Interviewer: The target is a DUF6950 domain-containing protein, with this sequence: MTQPSELSRAEQLQAFIMAVEGKPVEWGRDDCTAWAADWVTEITGKEVPRLGSYSTLDEAHTIIDEAGGLDVLWSMALAPLSIYETPFEPQLGDVGIVNTSRLGHVGVIFAQDGVALWRSFQGTALIRPRARDIVKVWALPA

The starting minibinder is: MSLEELAREWAKQYNKNNPGMSVEEDPEDPLYKEIIRMAIDVIEAGGSLEEFARKAKAKLFSLLQ

This is the structural model for those sequences.
Amino acid sequence: MTQPSELSRAEQLQAFIMAVEGKPVEWGRDDCTAWAADWVTEITGKEVPRLGSYSTLDEAHTIIDEAGGLDVLWSMALAPLSIYETPFEPQLGDVGIVNTSRLGHVGVIFAQDGVALWRSFQGTALIRPRARDIVKVWALPA
Amino acid sequence: MSLEELAREWAKQYNKNNPGMSVEEDPEDPLYKEIIRMAIDVIEAGGSLEEFARKAKAKLFSLLQ
């Protein structure tokens, strides 16, 4: 489905976040990794491959651990789409991995003012990660 | 219960009542610290949890614009 032609990236992101407000997470379908992948597809039109079959958080962690890390999986999925890591400050709409004290590495979408969000059990959760907690950022094409 | 402990409880209650858009409860995270400061300010002004919740929700939405 195409977005209305005049939405800014910020407006598209706000709509994308609000679409999951109050919705229980479906592991393997719209968890933090799948949700970020859907955002990349929304903005770029490129199909992002899935991590495989899983239906629980524990199963997702097993897949990630066996691959060698979430950053490895995201690099493998995004590089063939010409979506590359950047060493620079995240911009609104970029995707990345942050290290959290409670959940370890999580996949996020960056918003403005240094904010990042991930798909939580019933919607999204927000942080403002410190630079040392940002593991990797992929810049979305303009 | 200290003022900071009460503010943390208010933030926890906010997240429980607003699971669609919540703040990560990490004491070292700058956004969480901003939310805790907001809660403290409302408590010190004699305001309610409901007033804090409205302000916190408005703040979180403003970060998406």
């Amino acid at each position: 489905m195409t977005q209305p032609s005049e939405l800014s990236r910020a407006e598209q992101l706000q709509a994308f976040i609000m679409a999951v407000e109050g919705k229980p997470v479906e592991w393997g379908r719209d968890d933090c990794t799948a949700w970020a992948a859907d955002w990349v597809t929304e903005i770029t039109g490129k199909e992002v491959p899935r991590l495989g079959s899983y239906s629980t958080l524990d199963e997702a962690h097993t897949i990630i651990d066996e691959a060698g890390g979430l950053d490895v999986l995201w690099s493998m999925a995004l590089a063939p789409l010409s979506i590359y890591e950047t060493p620079f400050e995240p911009q609104l709409g970029d995707v990345g991995i942050v290290n959290t004290s409670r959940l370890g590495h999580v996949g996020v979408i960056f918003a403005q003012d240094g904010v990042a969000l991930w798909r939580s059990f019933q919607g999204t959760a927000l942080i403002r990660p410190r630079a040392r907690d940002i593991v990797k950022v992929w810049a979305l094409p303009a | 219960m200290s003022l900071e402990e009460l503010a943390r409880e208010w933030a926890k209650q906010y997240n429980k009542n607003n699971p669609g858009m919540s703040v990560e409860e990490d004491p070292e995270d700058p956004l969480y610290k901003e939310i805790i400061r907001m809660a403290i300010d409302v408590i010190e002004a004699g305001g309610s949890l409901e007033e804090f919740a409205r302000k916190a929700k408005a703040k979180l939405f403003s970060l998406l614009q």

Designer: All structures and binding effects here are computed, so experiments could show something different.

Interviewer: The first design changes the binder's glutamate 28 to lysine and leucine 60 to glutamine. What do those residues touch?

Designer: Glu28, in a loop, pairs with the target's Arg130, and Leu60, in helix 3, rests against its Leu126. A much weaker binder is expected, with no reliable pose. Charge repulsion or lost hydrophobic contact could be responsible.

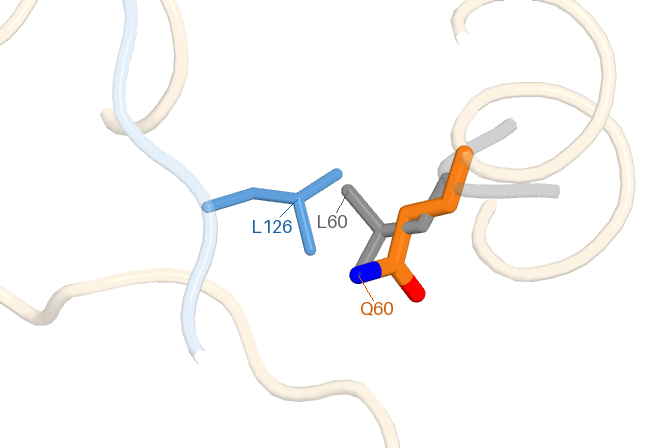
Leucine 60 to glutamine beside target Leu126, with the old side chain gray, the new one orange and the target blue. Here and below, any dashes link polar atoms that lie close in one sampled model; the text goes by what most predictions agree on, which may be fewer bonds.

Interviewer: What about leucine 31 to glutamate, in helix 2?

Designer: Leu31 contacts the target's Leu126 and Ile127. This design is superior by the score and becomes the template. Glu31 lies against target Val115, Leu126 and Arg128, and its salt bridge to that arginine may explain the gain. Binder Pro19 and Gly20 also add hydrogen bonds to target Thr124.

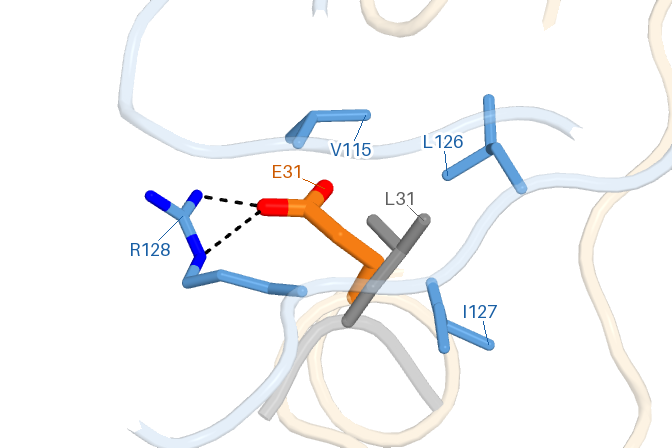
Leucine 31 to glutamate, with target Val115, Leu126, Ile127 and Arg128.

Interviewer: And proline 30 to glutamine with phenylalanine 61 to asparagine?

Designer: Pro30 meets the target's Arg128, while Phe61 covers Gln14 and Met18 on a target helix. The pair is expected to weaken binding. Gln30 still reaches Arg128, but Asn61 only grazes Gln14. Losing the ring is a plausible cause, though neither edit is isolated.

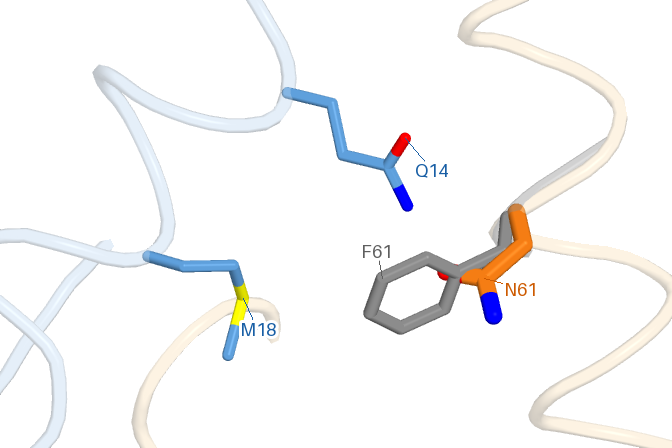
Phenylalanine 61 to asparagine, with target Gln14 and Met18.

Interviewer: How about serine 22 to aspartate with glutamate 24 to leucine?

Designer: Ser22, in the binder's strand, hydrogen-bonds to the target backbone at Thr124 and Leu126. Glu24 extends that pairing at Leu126, touches target Trp118 and Ile127, and forms a salt bridge with Arg102. The design is far inferior by the score and lacks a dependable pose. Leucine cannot form the bridge, and aspartate may sit poorly against backbone.

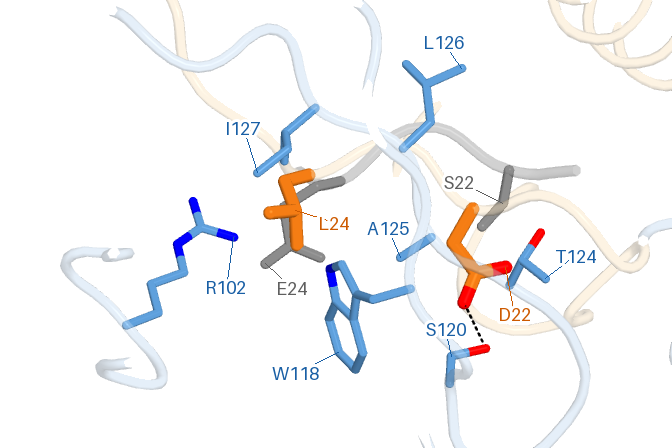
Serine 22 to aspartate and glutamate 24 to leucine, with target residues including Arg102, Trp118, Thr124 and Leu126.

Interviewer: Suppose the only edit is serine 22 to threonine.

Designer: Ser22 bonds to the target through both backbone and side chain. We expect a much weaker binder. Thr22 keeps the backbone pairing but loses the side-chain bond to target Thr124, and binder Pro19 and Gly20 each lose a bond there too. The extra methyl probably crowds a tight junction.

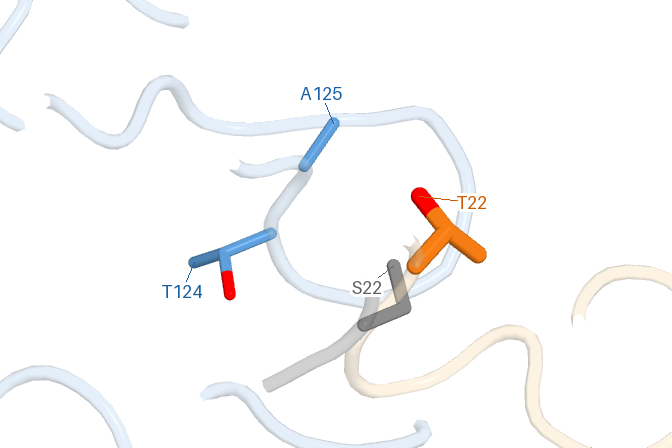
Serine 22 to threonine, with target Thr124 and Ala125.

Interviewer: What follows from methionine 21 to threonine with glutamate 24 to aspartate?

Designer: Met21, in the strand, leans on the target's Leu117, and Glu24 bridges to its Arg102. By the score this is far inferior, and its placement is uncertain. Aspartate keeps the charge but may fall short of the arginine; threonine also offers less hydrophobic surface.

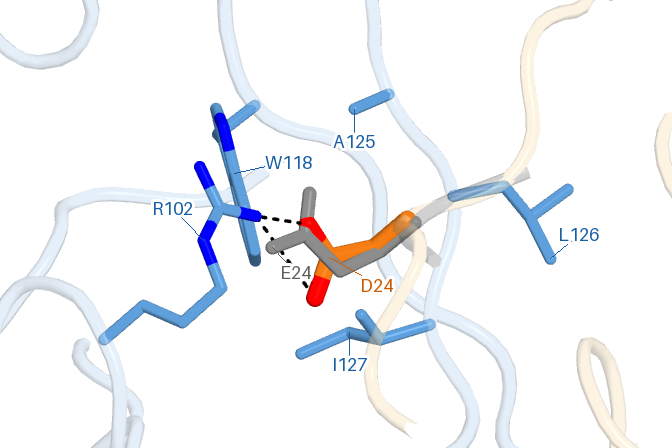
Glutamate 24 to aspartate, with target residues including Arg102, Trp118 and Ile127.

Interviewer: And glutamine 65 to proline, at the binder's C-terminus?

Designer: Gln65 hydrogen-bonds through its backbone to the target's Gln112. The expected result is a much weaker binder. Pro65 touches target Ala10, Leu13, Gln14, Ile17 and Ala111, and bonds to Gln14, but the Gln112 bond goes, as do two of the binder's bonds to Thr124. Proline's rigid backbone may displace the tail at a cost the new contacts cannot repay.

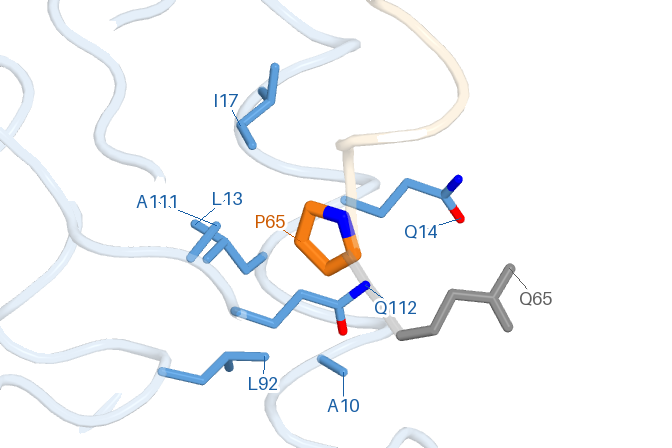
Glutamine 65 to proline, with target residues including Leu13, Gln14, Ile17 and Gln112.

Interviewer: Take valine 23 to alanine with glutamate 24 to arginine.

Designer: Val23 sits against the target's Leu126, and Glu24 pairs with its Arg102. This design comes out far inferior by the score, with no trustworthy pose. Arginine facing arginine should repel, though alanine's reduced packing may contribute.

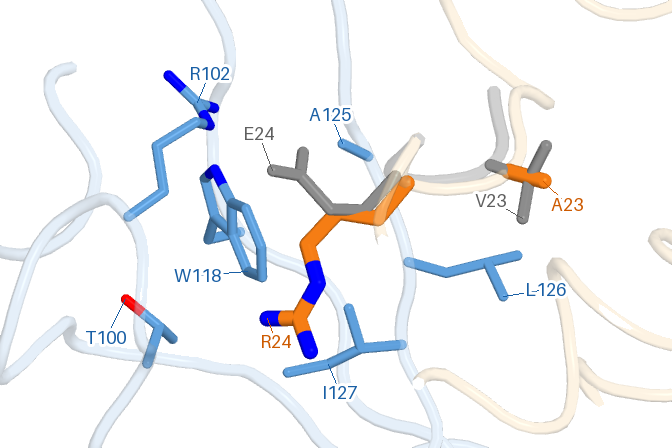
Valine 23 to alanine and glutamate 24 to arginine, laid onto the template's pose near target Arg102, Trp118 and Leu126.

Interviewer: What about aspartate 29 to methionine with proline 30 to glutamate?

Designer: Asp29, just before helix 2, touches the target's Ile127 and hydrogen-bonds to its Arg128 backbone; Pro30 rests on that arginine. Much weaker binding is expected, and no clear pose emerges. Methionine is poorly suited to that bond, and removing proline may loosen the helix's start.

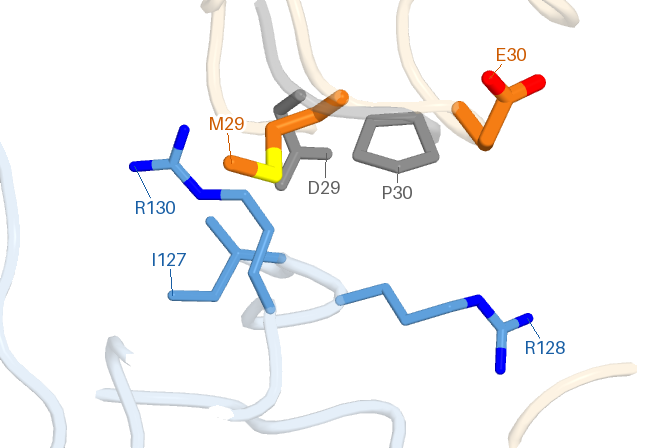
Aspartate 29 to methionine and proline 30 to glutamate, with target Ile127, Arg128 and Arg130.

Interviewer: How does leucine 63 to phenylalanine fare?

Designer: Leu63, in helix 3, contacts the target's Asp113 and Val115, with a backbone bond to Gln112. The design is expected to be a stronger binder and takes over as the template. Phe63 retains all that and adds packing against target Gln112 and Leu126, so the larger ring seems to fill spare room.

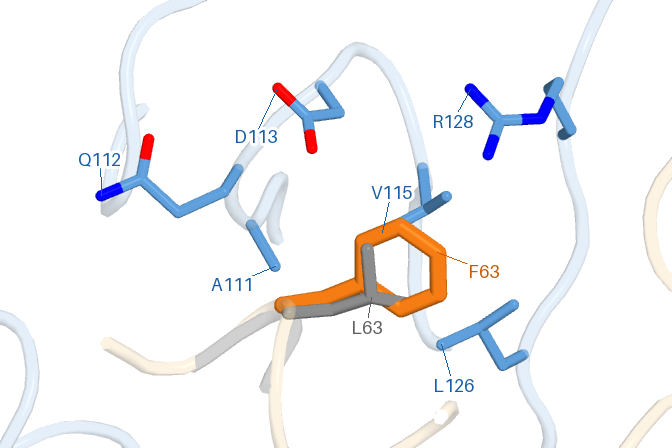
Leucine 63 to phenylalanine, with target residues including Gln112, Asp113, Val115 and Leu126.

Interviewer: And serine 22 to threonine on this template?

Designer: Ser22 still pairs with the target's Thr124 and Leu126. The design is far inferior by the score. The same bonds to Thr124 disappear as before, again suggesting crowding, and new contacts with target Arg128 and Arg130 do not compensate.

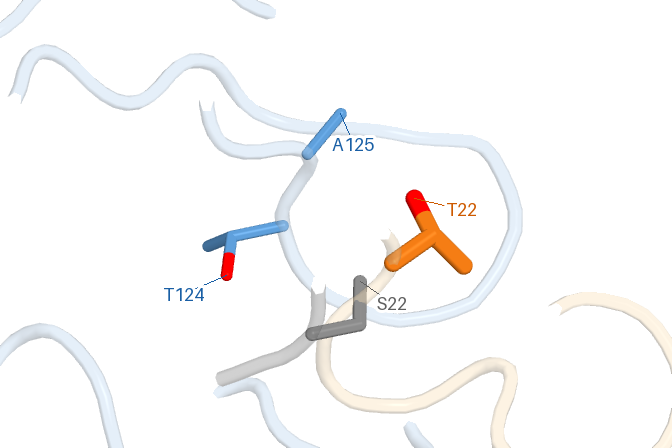
Serine 22 to threonine, beside target Thr124 and Ala125.

Interviewer: Consider glutamate 31 to aspartate with leucine 60 to tyrosine.

Designer: Both original residues touch the target's Leu126, and Glu31 also bridges to its Arg128. This should be a much weaker binder, and the prediction settles on no pose. Aspartate may be too short, or tyrosine too bulky.

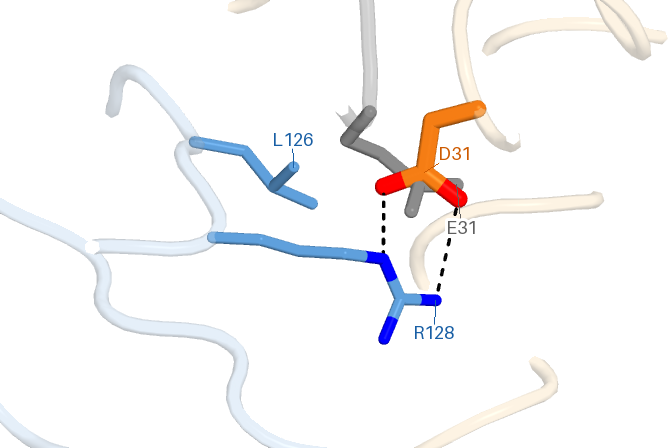
Glutamate 31 to aspartate, with target Leu126 and Arg128.

Interviewer: What does phenylalanine 61 to tyrosine do?

Designer: Phe61 lies across the target's Gln14 and Met18. The score marks this design as inferior. Tyr61 keeps Met18 and hydrogen-bonds to target Glu21, but leaves Gln14. Perhaps accommodating the hydroxyl pulls the ring from a better position.

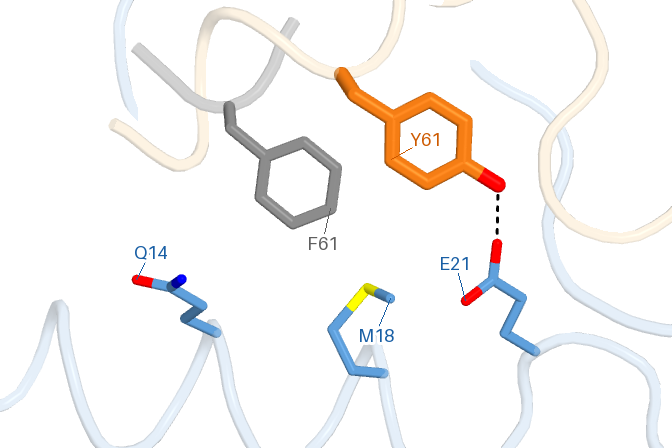
Phenylalanine 61 to tyrosine, with target Gln14, Met18 and Glu21.

Interviewer: And lysine 16 to glutamate with glutamate 31 to leucine?

Designer: Lys16, in helix 1, has no lasting target contact; Glu31 meets the target's Leu126 and Arg128. A stronger binder is expected, and this becomes the template. Leu31 packs against target Leu126 and Ile127, while binder Glu34 takes over the Arg128 bridge. Binder Met21 shifts to target Ile17 and Leu126, and Phe63 leaves Leu126. Glu16 also makes no steady contact. Since the opposite edit at 31 helped earlier, the contacts don't settle which edit matters here.

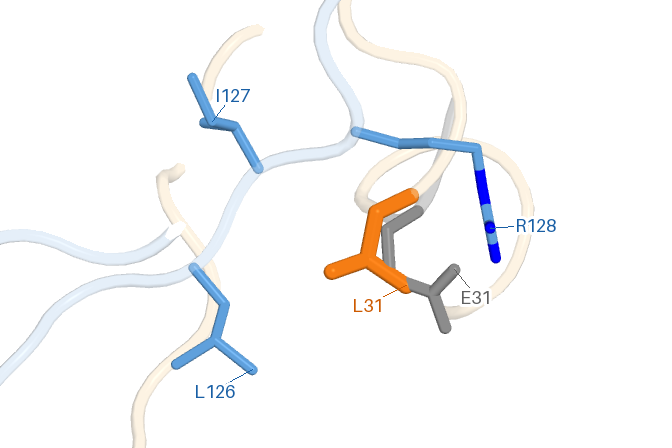
Glutamate 31 to leucine, with target Leu126, Ile127 and Arg128.

Interviewer: How about phenylalanine 63 to tyrosine?

Designer: Phe63 touches the target's Asp113 and Val115 and bonds to its Gln112 backbone. The design is about level by the score, so the template stays. Tyr63 adds packing on target Gln112 and a hydrogen bond to Arg128, which may merely replace bonds to water.

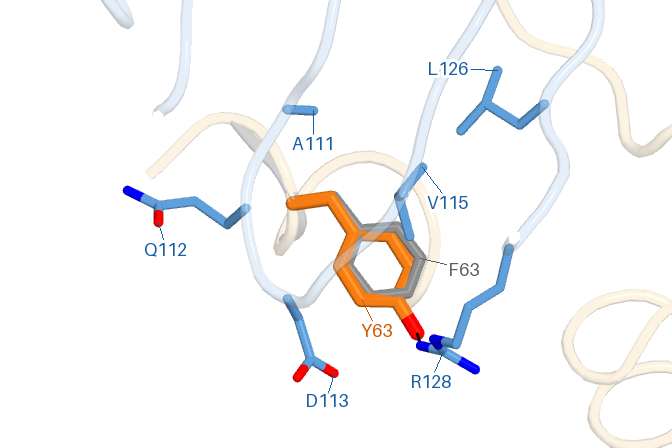
Phenylalanine 63 to tyrosine, with target residues including Gln112, Asp113, Val115 and Arg128.

Interviewer: And phenylalanine 61 to tyrosine on the current template?

Designer: Phe61 still covers the target's Gln14 and Met18. Weaker binding is again expected. Tyr61 trades target Gln14 for a bond to Glu21, and binder Pro19, Met21 and Leu64 each lose a contact, consistent with a shifted fit.

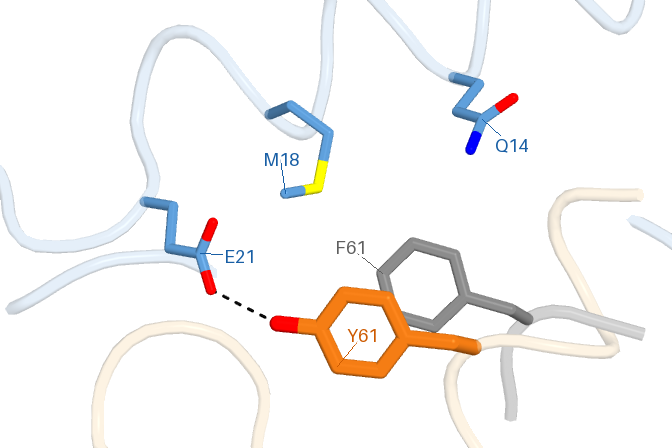
Phenylalanine 61 to tyrosine, beside target Gln14, Met18 and Glu21.

Interviewer: Which design is best overall?

Designer: The one carrying lysine 16 to glutamate and leucine 63 to phenylalanine, with Leu31 restored. It has a confident predicted interface and is expected to be a much stronger binder than the start.

Its sequence is: MSLEELAREWAKQYNENNPGMSVEEDPEDPLYKEIIRMAIDVIEAGGSLEEFARKAKAKLFSFLQ

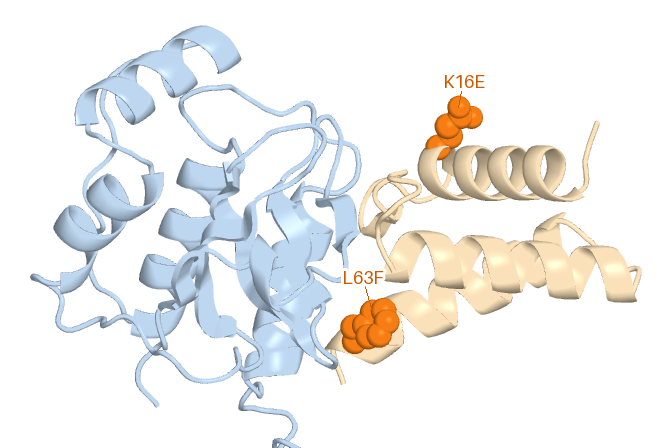
The final complex, with the target pale blue, the binder pale orange and side chains differing from the start as orange spheres.

Interviewer: So what does this target want from a binder?

Designer: The predictions favor backbone pairing along the target's Thr124 to Leu126, with a small serine at binder position 22. They favor keeping Glu24 opposite target Arg102, Asp29 against the Arg128 backbone, and Leu60 on Leu126, though these were changed only in paired edits. Target Arg128 has an acidic partner in each template, at binder position 31 or 34, and position 31 accepts leucine or glutamate.

On helix 3, the predictions favor phenylalanine at 61 over target Gln14 and Met18, and either phenylalanine or tyrosine at 63 over Val115. They argue against threonine at 22, tyrosine at 61 and proline at 65: extra contacts seem to count for little when they disturb the existing fit.